# Editing a minibinder against the Lj965 prophage protein

The target is the Lj965 prophage protein.

Target sequence: MSVIDLDKRIKVDNKVEVKLAGKTYKIVFDDNFQKNVAKASVEVMNGLKALDDPNFEDKELAIQKKDVENTFTSVKNAAISALDKLLGNGEGKRLYKYYNYSTDALGAVLNALNDEATKSVEVKEKKRKALKHMSTPSTVSAGVSMRA

Starting binder sequence: RRRRRRRRRRRLRRRYRLIIEEARQVIRRVRDVVEEIADAADDDDDDGANRVVALFFALLPLLLKYLKKFLSI

Folding the sequences together gives this model.
């Protein structure tokens, strides 16, 4: 009779503390997190509909400017909504104010959170960690060089 | 004086047109990326979805740049 200890082989390091804008968030990079990030991309695309209109270039300039202003506001609101879902109610507006009302900063925060989520899941093979940190992540060079 | 106002107005309209053409190209790429995210989610291709979401976030600053440029004229 033998015991297989999968806890030594499978390690999920997806619970992290993120220091951001003078606050520390405890975040779990789970499937729900990934779905909320993907939803943010869809909400941004929905906000772009006025600019995707084939008749946009035929509109009067004043109307074009209004459409662009509304689109920027829609992107801002989508980013705020996404951050509320990822970090907690009210956090999107707090971050917007913290970063001096910069929508670019909200995008940068979402990008950084997605990047950390991508890094958070690792399955360690049982022997490689135990051998004096001589293991080399197999995906470092190969993942960077592959394009599609 | 009327000619100067017309020529200046034509230059401004041309600048607006050039900027919005750039923005609409980015919007088409964003749309393609968002469609890829939806497709990857349906196929349960987690590696593909993560890569496409990263591409979306790379496009977002470029889009915002052109929108701000359009509004700043």

Every structure and effect described here is a prediction, with no binding measurements behind it.

## Round 1: Y16R

Problem: Binder Tyr16 rests against target Leu61 and Lys65 and hydrogen-bonds to the lysine. What does Y16R do?

Solution: It is expected to reduce affinity, so the starting design remains the current lead. Arg16 keeps Leu61 but loses Lys65, which may matter in this particular design, although binder Leu71 now reaches that lysine.

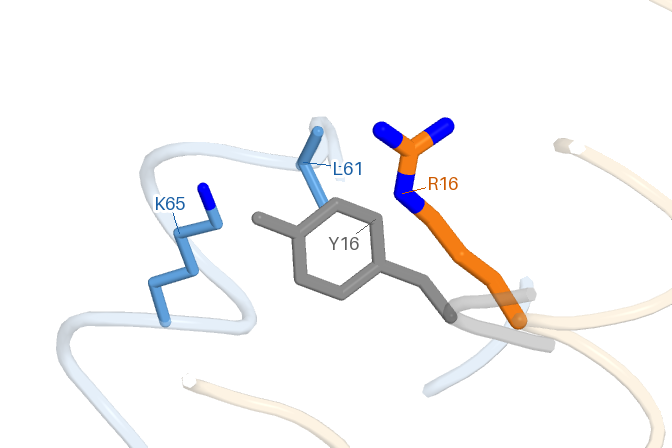
Y16R beside target Leu61 and Lys65, with the old side chain gray, the new one orange and target residues blue. In every panel, a dashed line is a polar contact in that particular model; the text follows the consensus of the predictions, so the two can differ.

## Round 2: L64I and K68M

Problem: Binder Leu64 contacts target Phe72, Val75, Thr103 and Asp104, while binder Lys68 lies against Phe72 and forms a salt bridge with Asp104. How do L64I and K68M fare?

Solution: The variant is expected to be a much weaker binder. The binder shifts, Ile64 loses Phe72, and uncharged Met68 cannot form the salt bridge. Either loss could be responsible.

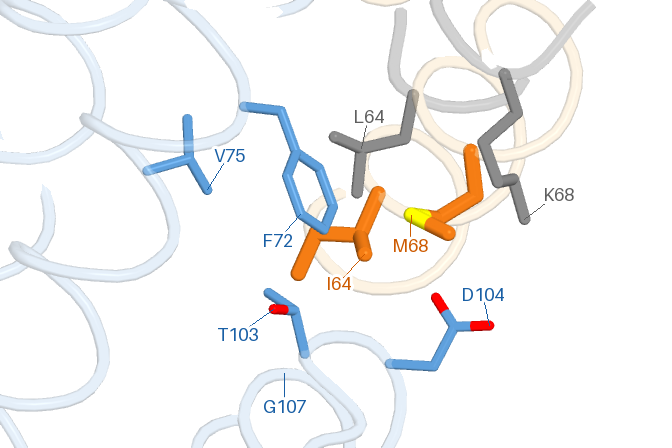
L64I and K68M with target Phe72, Val75, Thr103 and Asp104.

## Round 3: F57Y and F70N

Problem: Binder Phe57 nestles among target Val37, Leu110, Asn111 and Asn114, and binder Phe70 covers target Gln64, Lys65 and Val68. What follows from F57Y with F70N?

Solution: Together they are expected to reduce affinity sharply, and no reliable binding arrangement emerges. Burying a hydroxyl or removing a broad nonpolar ring could each be costly.

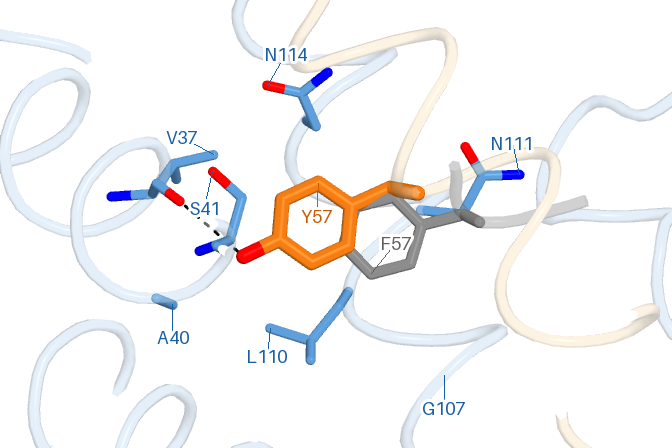
F57Y with target Val37, Leu110, Asn111 and Asn114.

## Round 4: L60K

Problem: Binder Leu60 only grazes target Val75 and Gly107. What happens with L60K?

Solution: A far weaker binder is expected, and its placement becomes uncertain. Lysine probably brings a charge into sheltered, nonpolar surroundings, where even a lightly touching residue can be constrained.

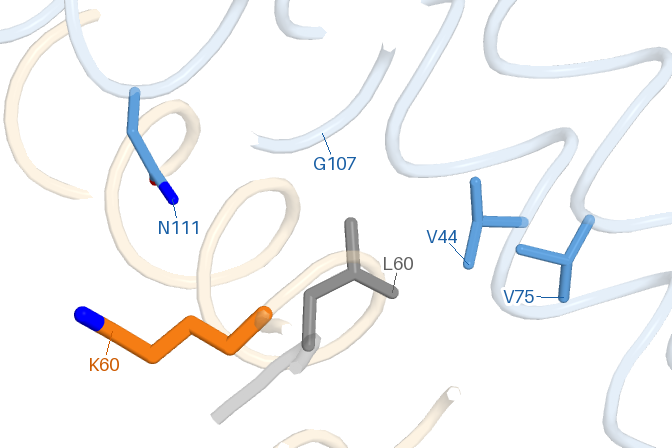
L60K with target Val44, Val75, Gly107 and Asn111.

## Round 5: Y16M and F57V

Problem: Binder Tyr16 meets target Leu61 and Lys65, and binder Phe57 occupies the site by target Val37 and Leu110. What is the effect of Y16M plus F57V?

Solution: The pair is expected to reduce affinity greatly, leaving no dependable model of the complex. Valine may underfill the ring's space, but Met16 could contribute too.

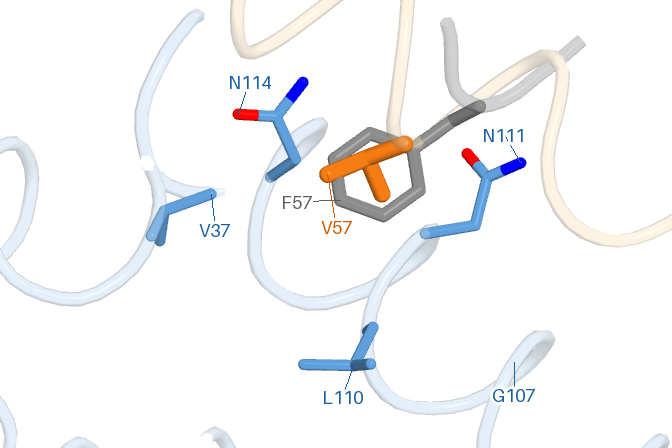
F57V with target Val37, Leu110, Asn111 and Asn114.

## Round 6: N50H

Problem: Binder Asn50, in the second helix, brushes target Gln34, Asn114 and Thr118. How does N50H compare?

Solution: Affinity is expected to stay about the same, and the edit is not kept. His50 hydrogen-bonds to Gln34 and contacts target Ala117 and Thr118, while binder Ile27 loses target Leu48. Gains and losses may cancel.

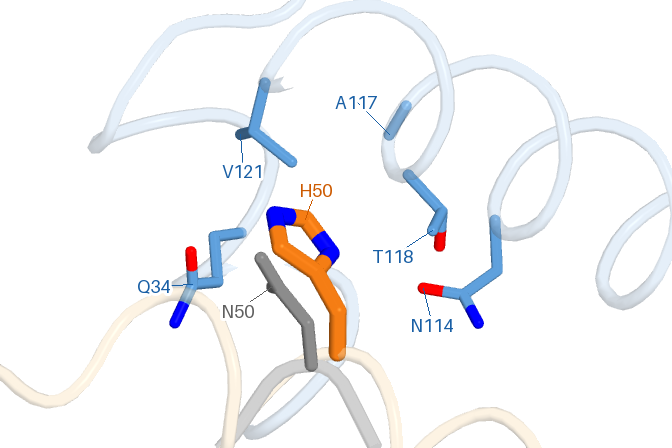
N50H with target Gln34, Asn114, Ala117 and Thr118.

## Round 7: F57I and L64D

Problem: Binder Phe57 sits against target Val37 and Leu110, and binder Leu64 against target Phe72, Val75, Thr103 and Asp104. What do F57I and L64D do?

Solution: This design is expected to be a much weaker binder and cannot be placed reliably. Isoleucine lacks the flat ring, and aspartate would put negative charge near Asp104. Both are plausible causes.

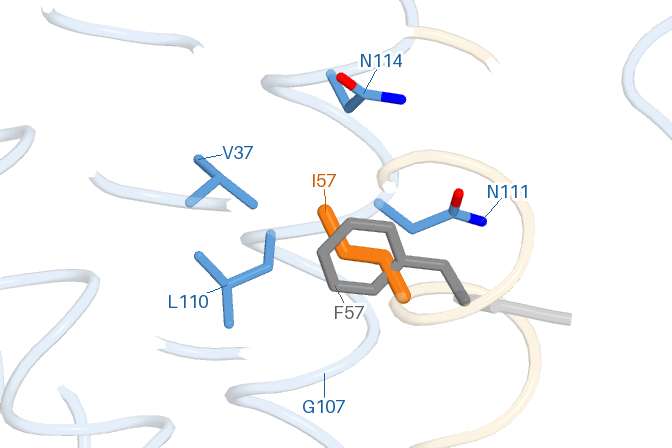
F57I with target Val37, Leu110, Asn111 and Asn114.

## Round 8: L71I

Problem: Near the binder's C-terminus, Leu71 touches target Val68 and Glu69. What comes of L71I?

Solution: The edit is expected to reduce affinity. Ile71 keeps both partners, though distant binder Val34 loses target Ser41. The local contacts do not explain the result, but isoleucine's lower preference for helices may contribute.

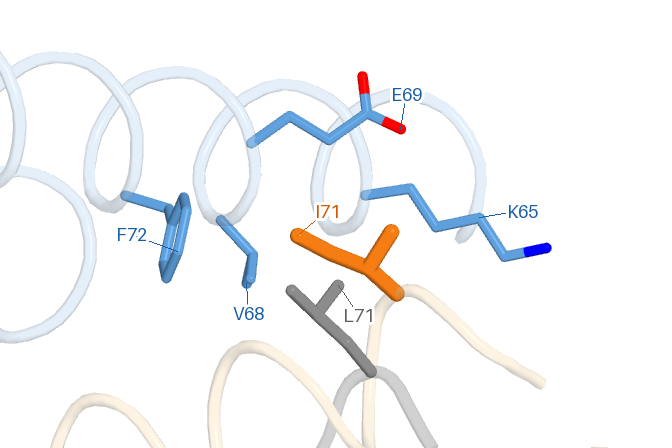
L71I with target Lys65, Val68, Glu69 and Phe72.

## Round 9: V34S and L63W

Problem: Binder Val34 fits against target Ser41, Val42 and Met45, and binder Leu63 meets target Leu48. How do V34S and L63W perform?

Solution: The result is expected to be a weaker binder. Ser34 makes no lasting contact, Trp63 still meets Leu48, and binder Tyr16 loses target Lys65. Serine may be too small and polar, or tryptophan's bulk may displace the helices.

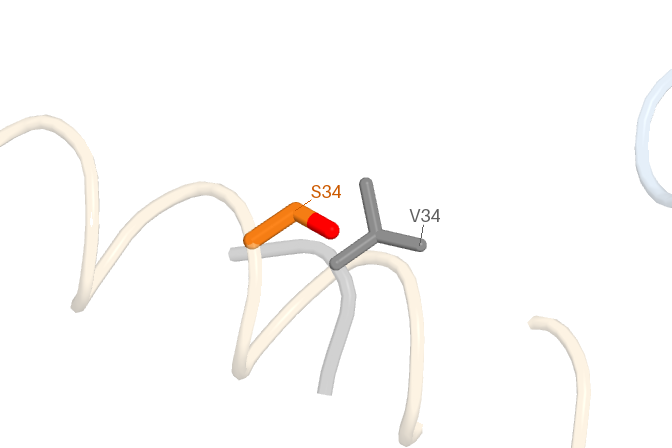
V34S, with the old binder laid onto the new pose and no target residue near enough to draw.

## Round 10: F56W and L71A

Problem: Binder Phe56 lies on target Ser41 and Val44, and binder Leu71 on target Val68 and Glu69. What results from F56W with L71A?

Solution: They are expected to reduce affinity severely, with no trustworthy bound structure. Tryptophan may crowd its site, while alanine probably leaves a gap.

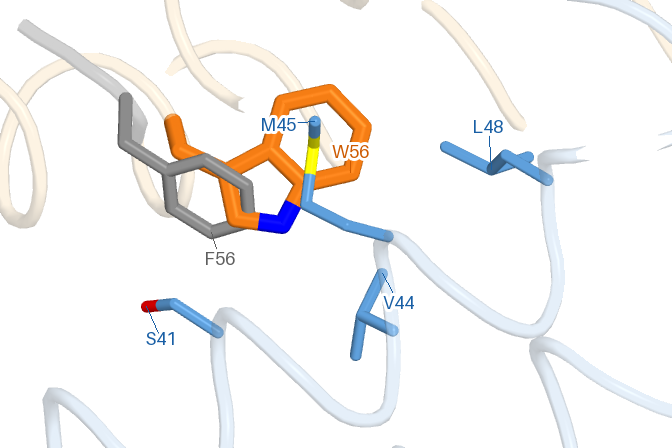
F56W with target Ser41, Val44, Met45 and Leu48.

## Round 11: A41L and D46L

Problem: Binder Ala41 and Asp46, near the turn between the helices, make no lasting target contact. What do A41L and D46L do?

Solution: They are expected to enhance affinity, and this design becomes the current lead. Leu41 reaches target Ala38, and Leu46 rests against target Asp31 and Lys35. The leucines probably extend the buried surface, and removing a negative charge near Asp31 may help. Neither edit can be credited alone.

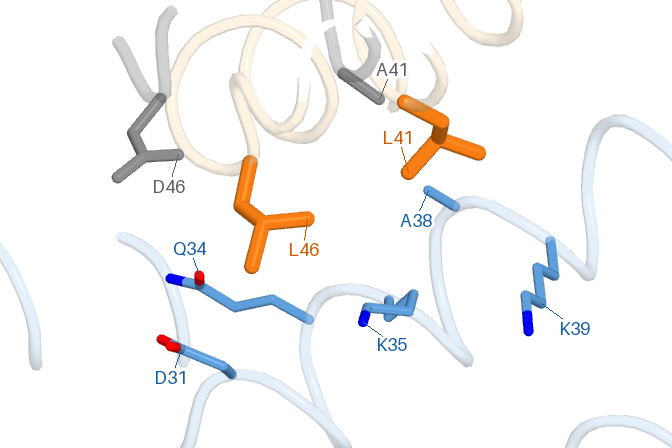
A41L and D46L with target Asp31, Gln34, Lys35 and Ala38.

## Round 12: Y16R

Problem: In the current lead, binder Tyr16 still contacts target Leu61 and hydrogen-bonds to target Lys65. How does Y16R fare here?

Solution: Affinity is expected to be essentially unchanged, and tyrosine stays. Arg16 keeps Leu61 but loses the hydrogen bond and brings positive charge near Lys65. The contacts do not explain the difference from round 1, but the cost seems to depend on the rest of the binder.

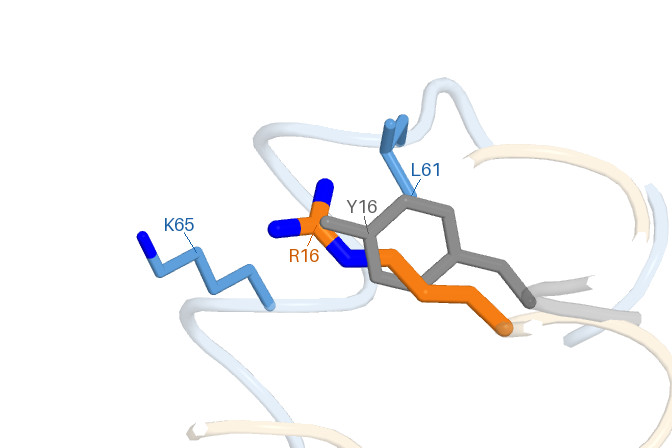
Y16R with target Leu61 and Lys65.

## Round 13: V34T and L46F

Problem: Binder Val34 touches target Ser41, Val42 and Met45, and binder Leu46 touches target Asp31 and Lys35. What about V34T with L46F?

Solution: An equally strong binder is expected, roughly speaking, and neither edit is kept. Thr34 retains Val42 and Met45, probably because it shares valine's branched shape. Phe46 keeps leucine's partners and adds target Gln34.

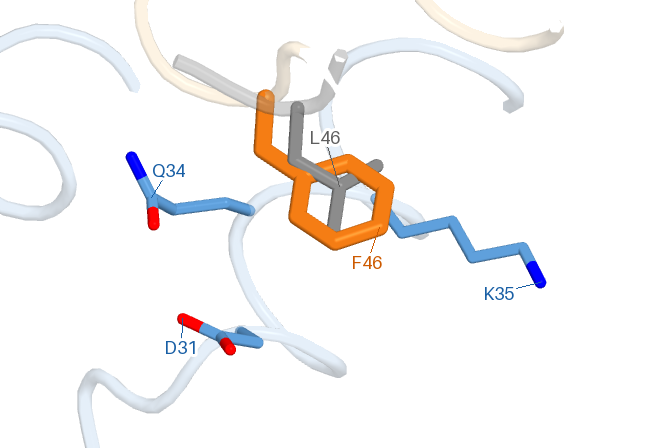
L46F with target Asp31, Gln34 and Lys35.

## Round 14: A54V

Problem: Binder Ala54, in the second helix, makes only glancing contact with target Asn114. What does A54V do?

Solution: The variant is expected to be a stronger binder and becomes the current lead. Val54 still only skims Asn114, so its own contacts do not explain the gain. It may subtly reseat the helices, since binder Val30 gains target Leu48 and Phe57 regains target Val37, while Val53 loses Asn114.

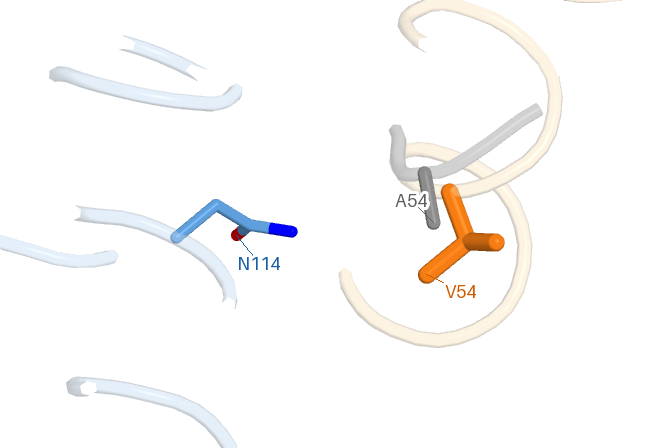
A54V beside target Asn114.

## Round 15: V34N

Problem: Binder Val34 sits against target Ser41, Val42 and Met45. What is the effect of V34N?

Solution: It is expected to reduce affinity. Asn34 hardly reaches those residues, suggesting that this largely nonpolar patch suits a compact, branched side chain better than a polar amide.

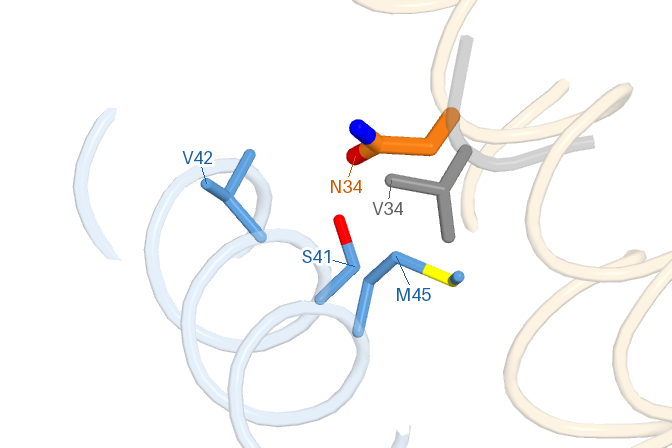
V34N with target Ser41, Val42 and Met45.

## Round 16: L41R

Problem: Binder Leu41 covers target Ala38. How does L41R compare?

Solution: This edit is expected to reduce affinity sharply. Arg41 leaves Ala38 for target Lys35, and binder Leu46 loses target Asp31 and Lys35. Replacing nonpolar cover with a positive charge beside a lysine is the likely cost.

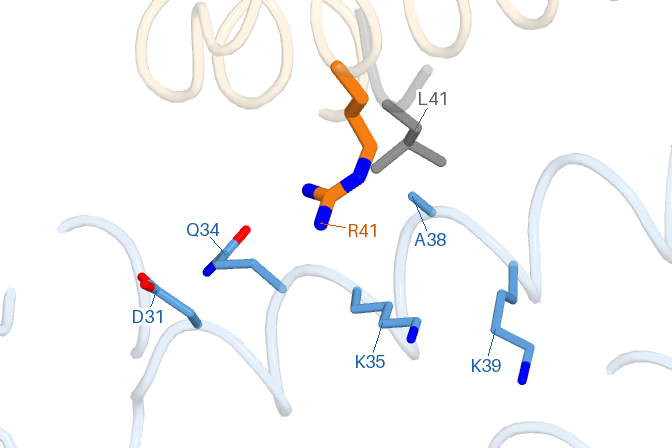
L41R with target Asp31, Lys35, Ala38 and Lys39.

## Round 17: I20M and A49F

Problem: Binder Ile20 touches the target's Phe56, while binder Ala49 has no stable contact. What follows from I20M with A49F?

Solution: Little change in affinity is expected, and the current lead stands. Met20 adds target Leu51, and Phe49 reaches target Gln34 and Val37. However, binder Leu41 trades target Ala38 for Lys35 and Leu46 loses its partners, so the new packing may merely replace the old.

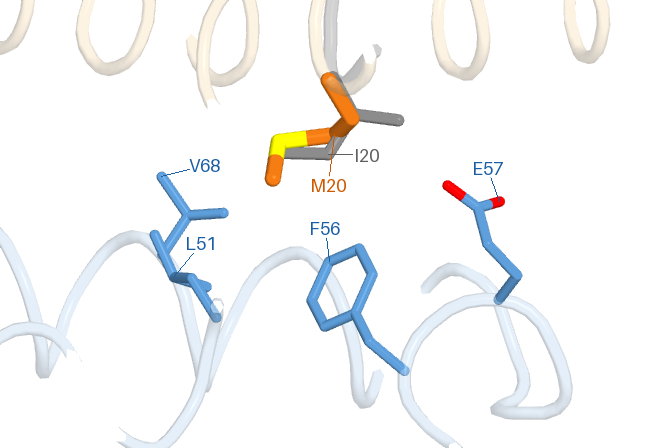
I20M with target Leu51, Phe56, Glu57 and Val68.

## Round 18: I20M

Problem: Binder Ile20 leans on the target's Phe56. What does I20M do alone?

Solution: The design is expected to be a comparable binder, and isoleucine stays. Met20 keeps that contact and also reaches target Val68. Either nonpolar side chain appears to serve here.

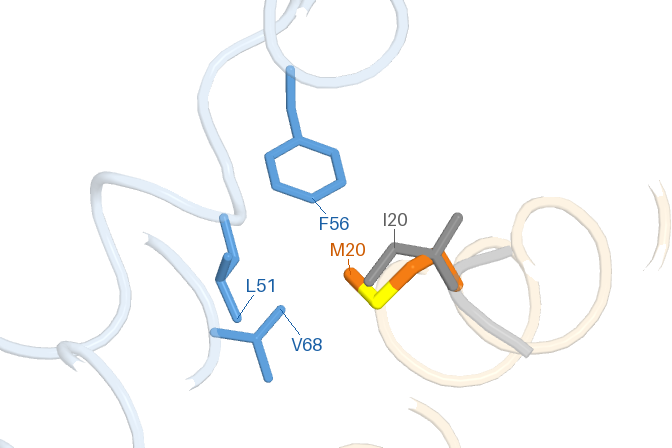
I20M with target Leu51, Phe56 and Val68.

## Round 19: V30M

Problem: Binder Val30, in the first helix, contacts target Leu48. What happens with V30M?

Solution: Affinity is expected to remain similar, so the edit is not kept. Met30 still meets Leu48, suggesting room for a longer nonpolar side chain but no reward for it.

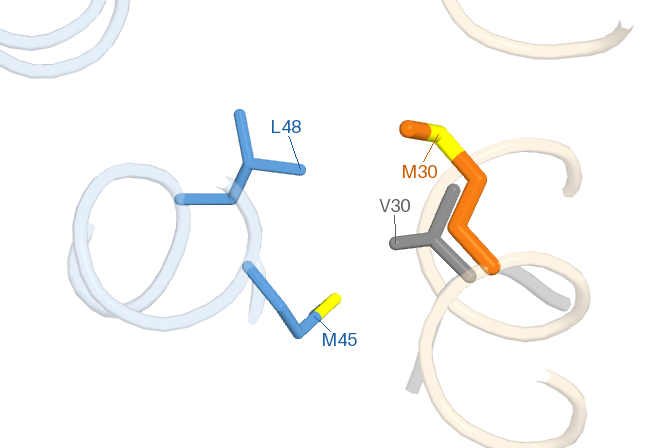
V30M with target Met45 and Leu48.

## What this target wants from a binder

The best design carries A41L, D46L and A54V. It is expected to be a much stronger binder than the starting design, and its interface is modelled with confidence.

Final binder sequence: RRRRRRRRRRRLRRRYRLIIEEARQVIRRVRDVVEEIADALDDDDLDGANRVVVLFFALLPLLLKYLKKFLSI

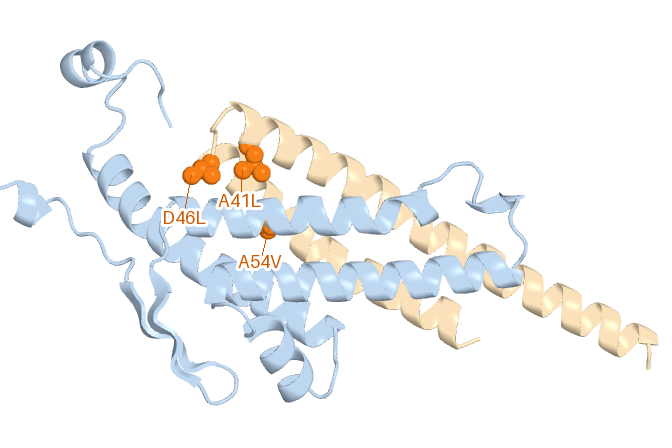
The whole final complex, with the target pale blue, the binder pale orange and the changed side chains as orange spheres.

The predictions favor two helices presenting a long nonpolar face. On the binder's first helix, Ile20, Ile27 and Val30 cover the region around target Leu48, Leu51 and Phe56, with methionine tolerated at 20 and 30. Position 34 prefers a compact, branched side chain against target Val42 and Met45. Near the turn, the leucine pair at 41 and 46 is favored, as is valine at 54 further along.

On the second helix, the predictions favor keeping the rings of Phe56, Phe57 and Phe70 and the leucines at 60, 64 and 71, although only 60 and 71 were edited alone. Salt bridges flank this face, joining binder Arg24, Arg31 and Lys68 to target Glu57, Asp52 and Asp104, respectively, but their individual worth is untested. Tyrosine is the safer choice at binder position 16.

In the binder, the predictions argue against positive charge at 41 or 60, asparagine at 34 and isoleucine at 71. Replacing Phe57 also looks risky, though it always changed alongside another residue. Extra contacts alone do not guarantee higher predicted affinity, especially when they displace existing ones.